# Shaping a nanobody against a coiled coil domain-containing protein

The target was a coiled coil domain-containing protein from Gammaproteobacteria.

Target sequence: MEQSMNDIKVRIEEMLKELKQERDELHVKLHLAKMETSEEWQKLETKLANFESKARELGGATADASRDMGAAAKLLGEEIRDGFKKITRHF

Starting nanobody, numbered sequentially along the chain: EVQLQASGGGLVQAGGSLRLSCAASRSSVSIGVMGWYRQAPGKQRELVASIGYTGYTAYPDSVKGRFAISRDNAENTVYLQMNSLKPEDTAVYYCNTITYDFQEFWGQGTQVTVSS

This is the structural model for those sequences.
């Protein structure tokens, strides 16, 4: 119970780190390929900023709020991950 | 505002090595990708190495295996190790940084001359 709430906070922090790493790799690849930013890329950057904000709020949330906030953050993180994969497939 | 200072250029014999460095000024902007470009007289400027904040690197085929980029995030400094240098590598070398919102900042160039 207490451990499961800590697990969701840890999982969301790990997802944030992974998404930032994926963004970094894609940024380098776009740079090398001389590809310009796209509307899709800019939307994903905005979503990642929102995900980071949600992760920060989760750290201060109560146990009940953490369950709902964690579920919402996880869905957003998965959406961002899928978006990065779609852009990466153009390489 | 990011200011960049490149250094380490000079004259070197073919087959030799040279290490360039470029320090970015302390800034509140989020520095993302850092890179090295070169421009020979009468030629277009070309990217020769790119590195992301987490250390992911990429190179064009012309220098792959000979050049290595690295960075020190604590010092906001990027390095270019150039090995097996050829006269064709003679150029002014520039460093740059691209923020996560794709603003570009450029440093002053440093001359690299490779003699045969």
């Amino acid at each position: 119970m207490e451990q499961s709430m800590n697990d969701i906070k840890v999982r969301i922090e790990e997802m944030l780190k992974e998404l930032k790493q994926e963004r970094d790799e894609l940024h380098v690849k776009l740079h090398l390929a001389k590809m310009e930013t796209s509307e899709e890329w800019q939307k994903l950057e905005t979503k990642l900023a929102n995900f980071e904000s949600k992760a920060r709020e989760l750290g201060g949330a109560t146990a009940d709020a953490s369950r709902d906030m964690g579920a919402a953050a996880k869905l957003l993180g998965e959406e961002i991950r899928d978006g990065f994969k779609k852009i990466t497939r153009h390489f | 505002e990011v200011q960049l200072q490149a250094s380490g250029g000079g004259l070197v014999q073919a087959g030799g090595s040279l290490r360039l460095s470029c320090a970015a000024s302390r800034s509140s902007v989020s520095i993302g990708v850092m890179g090295w470009y070169r421009q020979a007289p009468g030629k277009q400027r070309e990217l020769v190495a790119s590195i992301g904040y987490t250390g992911y690197t990429a190179y064009p085929d012309s220098v792959k295996g000979r050049f290595a980029i690295s960075r020190d995030n604590a010092e906001n400094t990027v390095y270019l190790q150039m090995n097996s240098l050829k006269p064709e590598d003679t150029a002014v070398y520039y460093c740059n940084t691209i923020t996560y919102d794709f603003q570009e900042f450029w440093g002053q160039g440093t001359q690299v001359t490779v003699s045969s």

All structures and changes in binding described here came from computation rather than measurement.

## The CDR2 loop

Once T54R was introduced into CDR2, the nanobody became a weaker predicted binder. The swap replaced a small polar side chain with a long, positively charged one. Neither version had a reliable pose on the target, so contacts could not explain the loss. The starting design remained the reference, the best design so far against which each variant was judged.

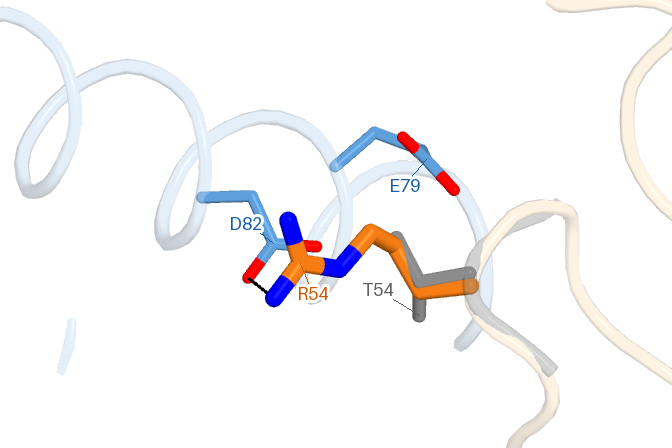
T54R near target E79 and D82, with the old binder laid onto the new pose; in close-ups the old side chain is gray, the new one orange and the target's residues blue. Dashes in these pictures mark polar contacts in a single prediction; a bond that most other predictions lack is treated as absent in the text.

Variant I51T, also in CDR2, was predicted to be affinity-lowering. Threonine kept the branched shape of isoleucine but was smaller and more polar. The binding mode remained uncertain, leaving the cause open, and the binder kept I51.

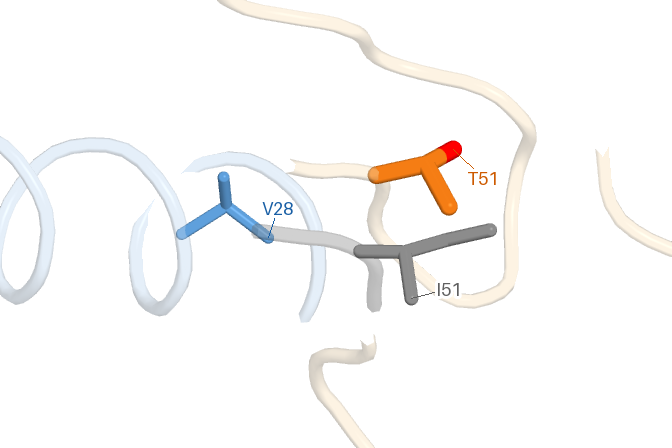
I51T shown with target V28.

The computed binding call for Y53P with T57V was a loss. Proline removed an aromatic ring and restricted the CDR2 backbone, while valine replaced a hydroxyl with a methyl group. With no dependable pose and both swaps made together, neither could be singled out. Both were dropped.

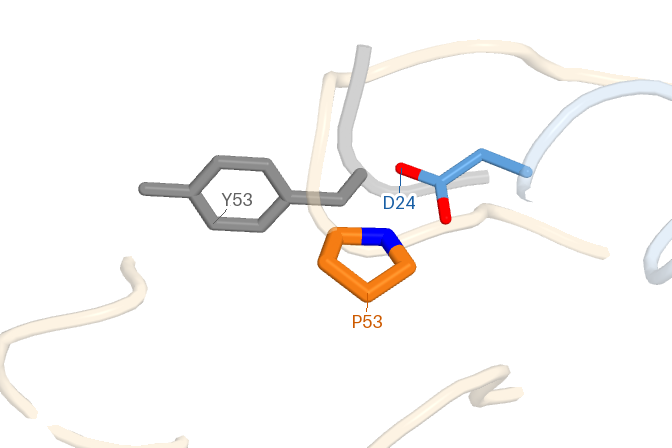
Y53P shown with target D24.

T54H gave a worse predicted binder, again without a trustworthy placement on the target. Histidine and arginine had now both fared worse than threonine, which suggested that position 54 had little use for a larger side chain. The reference was unchanged.

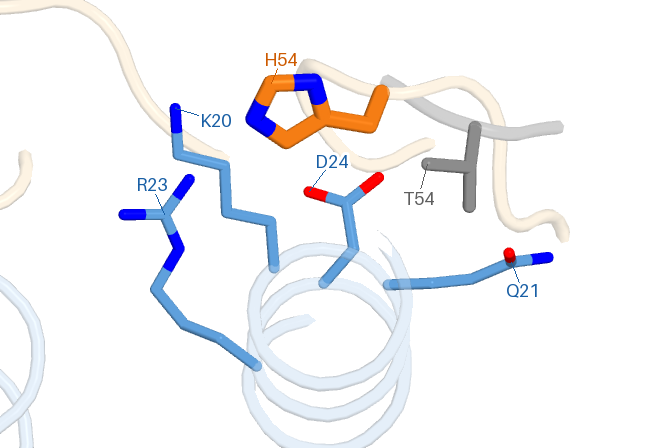
T54H shown with target K20, Q21, R23 and D24.

## The loops along the target helix

One would expect the variant combining S30R in CDR1 and G52A in CDR2 to bind more tightly than the reference. A confident pose appeared for the first time. Binder R30 formed a salt bridge with target E45, although it also lay near the like charge of target R23. Binder A52 rested against target D24.

Arginine plausibly supplied reach and a complementary charge, while alanine added a small packing surface and may have stiffened the loop. Their separate contributions were unknown, and both were carried into the new reference.

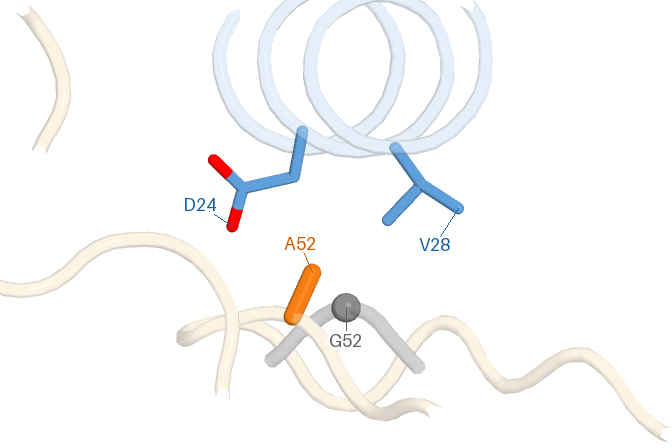
G52A shown with target D24 and V28.

Versus this reference, the CDR3 variant T99Y was probably a far weaker binder. Binder T99 had made a backbone hydrogen bond to target H27, and with tyrosine the pose became uncertain. A side-chain swap does not remove backbone atoms, so the large ring may instead have pushed the loop out of position. T99 stayed.

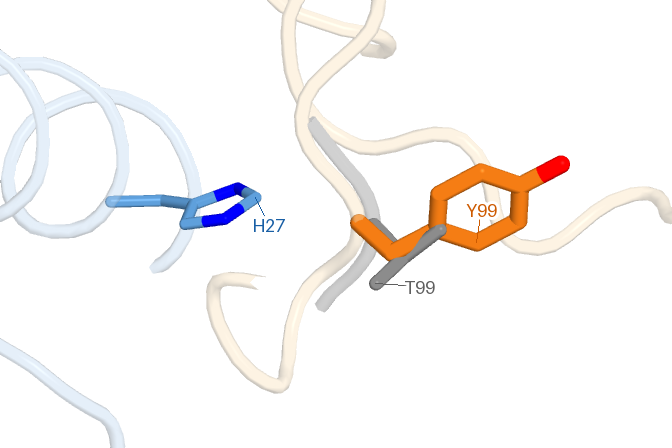
T99Y beside target H27, with the variant laid onto the earlier design's pose.

Once Y56F was introduced into CDR2, modelled binding weakened. Binder Y56 had lain against target E25 and V28, whereas the phenylalanine variant could not be placed reliably. Only a hydroxyl was removed, and it had no identified hydrogen bond, so the contacts did not fully explain the result. A polar tip may have suited the neighbourhood of E25, and tyrosine was retained.

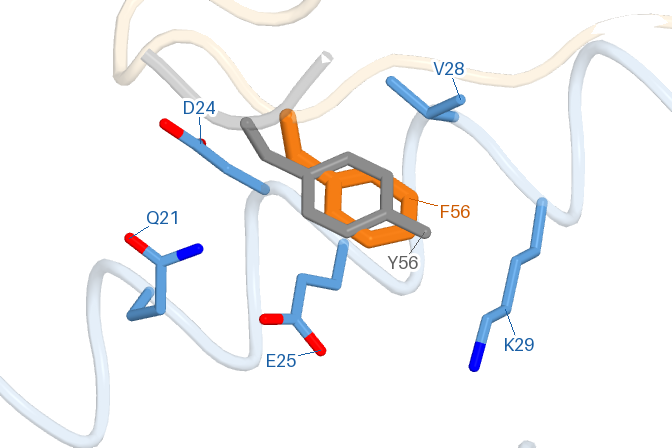
Y56F shown with target Q21, D24, E25, V28 and K29.

## CDR3 and the surface around target H27 and H31

Variant F102Y was predicted to be strongly affinity-lowering. Binder F102, in CDR3, had nestled among target H27, L30, H31, T37 and W41, a patch rich in rings and nonpolar surface. Adding a hydroxyl left no convincing pose, perhaps because the site lacked room or a partner for it. F102 was kept.

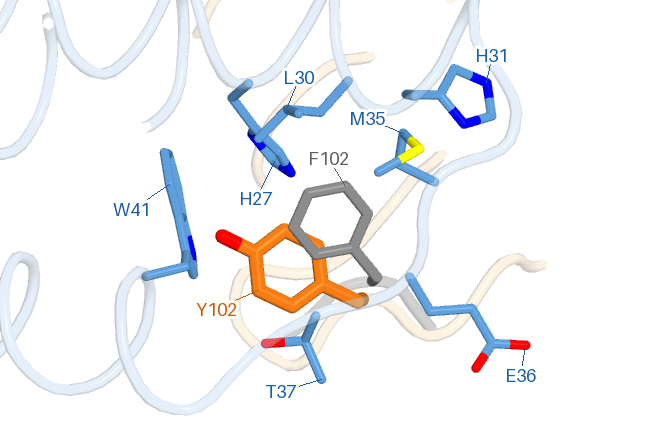
F102Y among target H27, L30, H31, M35, E36, T37 and W41, with the variant laid onto the earlier design's pose.

The computed call for I98V in CDR3 was a gain. Both isoleucine and valine packed against target H31, so the contacts alone did not account for the improvement. Valine, shorter by one carbon but still branched and nonpolar, may simply have fitted more comfortably. V98 joined the reference.

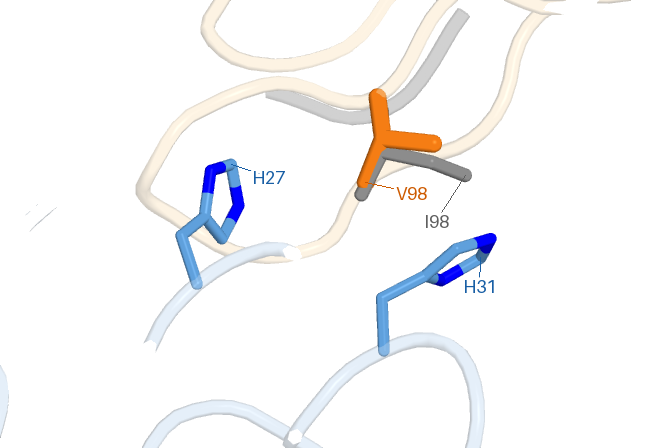
I98V shown with target H27 and H31.

G32V with F102M gave a much worse predicted binder, whose placement was uncertain. Binder G32, in CDR1, had only grazed target H27, while F102 had covered its patch, now including target E36. Valine may have crowded CDR1, or flexible methionine may have been a poor substitute for a flat ring. The pair could not separate these explanations, and neither swap was adopted.

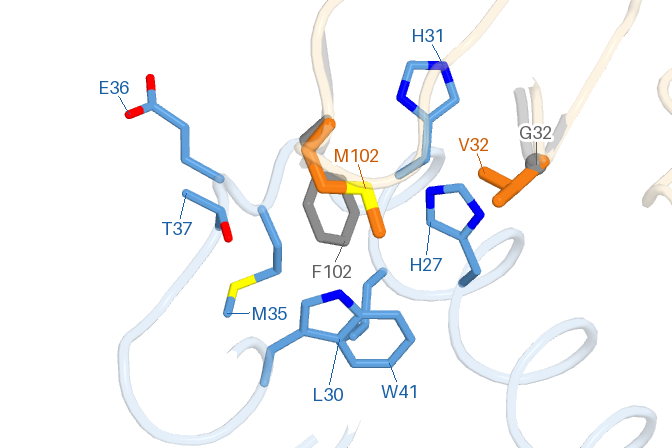
F102M and G32V with target H27, L30, H31, M35, E36, T37 and W41, the variant laid onto the earlier design's pose.

One would expect the V98E variant to bind far more weakly than the reference. Binder E98 preserved the packing of V98 on target H31 and even added a hydrogen bond to target H27. Elsewhere, however, binder Y100 lost its packing on target D24, binder F102 lost its packing on H31, and binder E104 lost its hydrogen bond to H31.

The longer, charged side chain appeared to gain a local bond at the expense of the rest of CDR3, illustrating why a swap must be judged across the whole interface. V98 stayed.

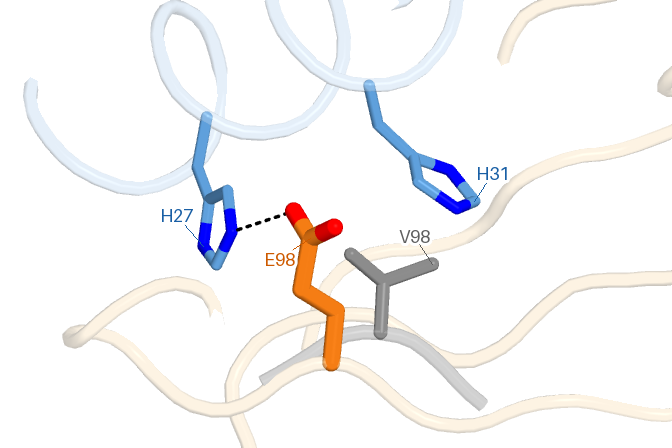
V98E shown with target H27 and H31.

Versus the reference, V98Q with Y100R was probably a much weaker binder, and its pose was unreliable. Binder V98 had touched target H31. Binder Y100, also in CDR3, had hydrogen-bonded to target R23 and D24, packed against both as well as H27 and E45, and made a backbone hydrogen bond to W41.

Arginine removed that ring and could have brought positive charge close to R23, while glutamine made position 98 longer and polar, as glutamate had. Either might have contributed, and both were discarded.

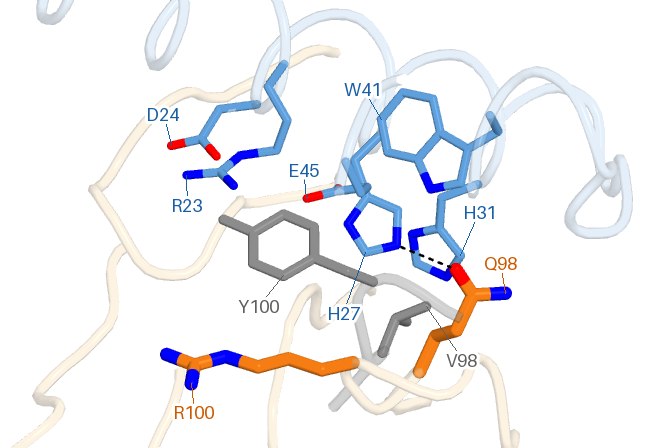
Y100R and V98Q shown with target R23, D24, H27, H31, W41 and E45.

## Around target D24 and along the helix

Once T54D and Y100S were introduced, predicted binding fell sharply and no clear pose remained. Binder T54 had packed against target K20, Q21 and D24, with both side-chain and backbone hydrogen bonds to D24. Aspartate would have put a negative charge beside that acidic residue, and serine was probably too short to span the contacts of binder Y100. The cost of each was unresolved, and the reference stood.

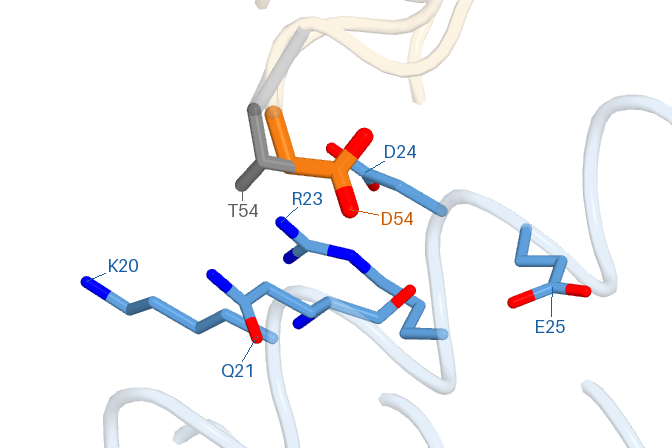
T54D with target K20, Q21, R23, D24 and E25, the variant laid onto the earlier design's pose.

Variant T99Y with F102I was computed to be strongly affinity-lowering. Neither the backbone bond from binder T99 to target H27 nor the broad packing of binder F102 could be traced, because the pose was uncertain. T99Y had already caused a large predicted loss alone, so this result said little about isoleucine at 102. Neither swap was kept.

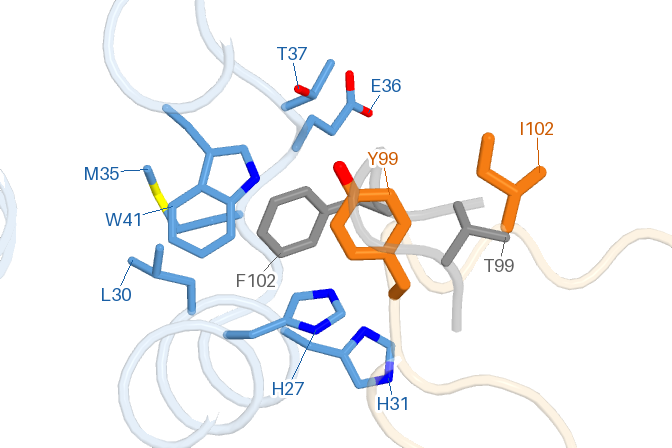
F102I and T99Y with target H27, L30, H31, M35, E36, T37 and W41, the variant laid onto the earlier design's pose.

The modelled call for Y53W with Y100F was a large loss, with no dependable binding mode. Binder Y53 had made a backbone hydrogen bond to target D24, which bulkier tryptophan might have disturbed. Phenylalanine kept the ring at 100 but lacked the hydroxyl for hydrogen bonding to target R23 and D24. That made the hydroxyl a plausible factor, though it was not tested alone. Both tyrosines stayed.

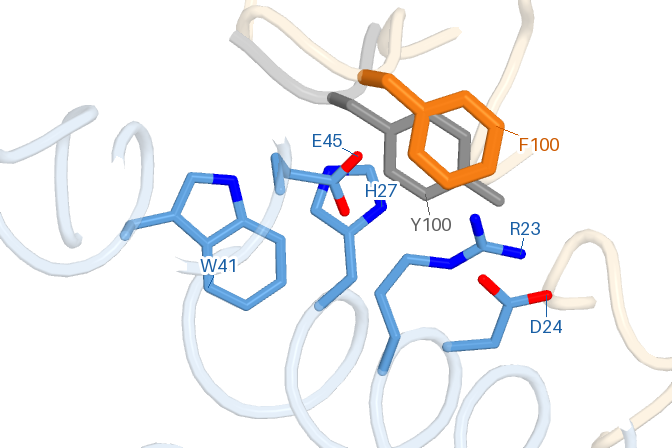
Y100F with target R23, D24, H27, W41 and E45, the variant laid onto the earlier design's pose.

V33I in CDR1 gave a better predicted binder. Binder V33 had packed against target H27 and V28, and isoleucine kept those contacts while reaching H31 as well. Binder E104 lost its hydrogen bond to H31 but still lay against it. The extra nonpolar contact apparently outweighed that loss, and I33 entered the reference.

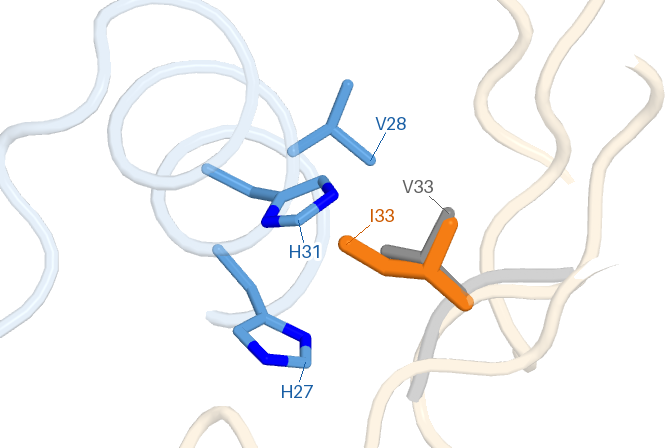
V33I shown with target H27, V28 and H31.

## The whole interface

The best design overall carried S30R, V33I, G52A and I98V. It had a confidently modelled interface and was predicted to bind far better than the start.

Final sequence: EVQLQASGGGLVQAGGSLRLSCAASRSSVRIGIMGWYRQAPGKQRELVASIAYTGYTAYPDSVKGRFAISRDNAENTVYLQMNSLKPEDTAVYYCNTVTYDFQEFWGQGTQVTVSS

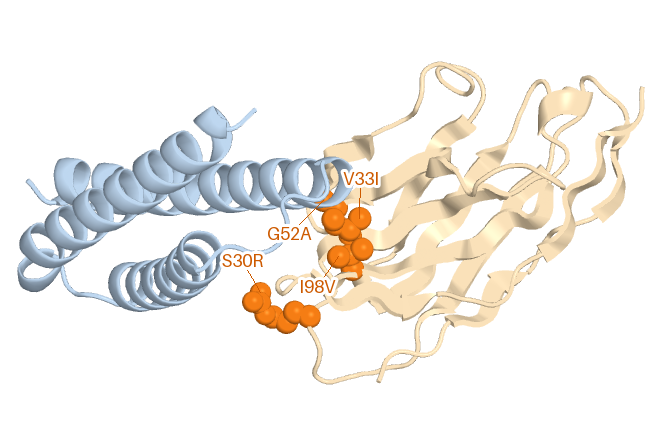
The final complex, with the target pale blue, the binder pale orange and the side chains that differ from the start as orange spheres.

The predictions favored a binder that followed the target helix from K20 to L32 and also reached W41 and E45. At the polar end, they favored a small hydroxyl-bearing T54 beside target D24, supported by binder A52 and the backbone of Y53. Binder Y100 offered both a ring and hydrogen bonding to target R23 and D24, while binder R30, gained together with A52, paired with target E45.

Farther along, the predictions favored closely fitted nonpolar side chains: isoleucine at binder position 33 and valine at 98 against target H31, and phenylalanine at 102 against the patch including target L30 and W41. Binder T99 bonded to target H27 through its backbone, binder Y56 covered target E25 and V28, and framework L47 met target L32.

They argued against larger residues at 54 or 99, a long charged side chain at 98, adding a hydroxyl at 102 or removing one at 56. Replacing Y100 also looked risky, though it was only tried in pairs. Overall, they favored modest adjustments of fit that left the aromatic contacts and the hydrogen bonds around target D24 intact.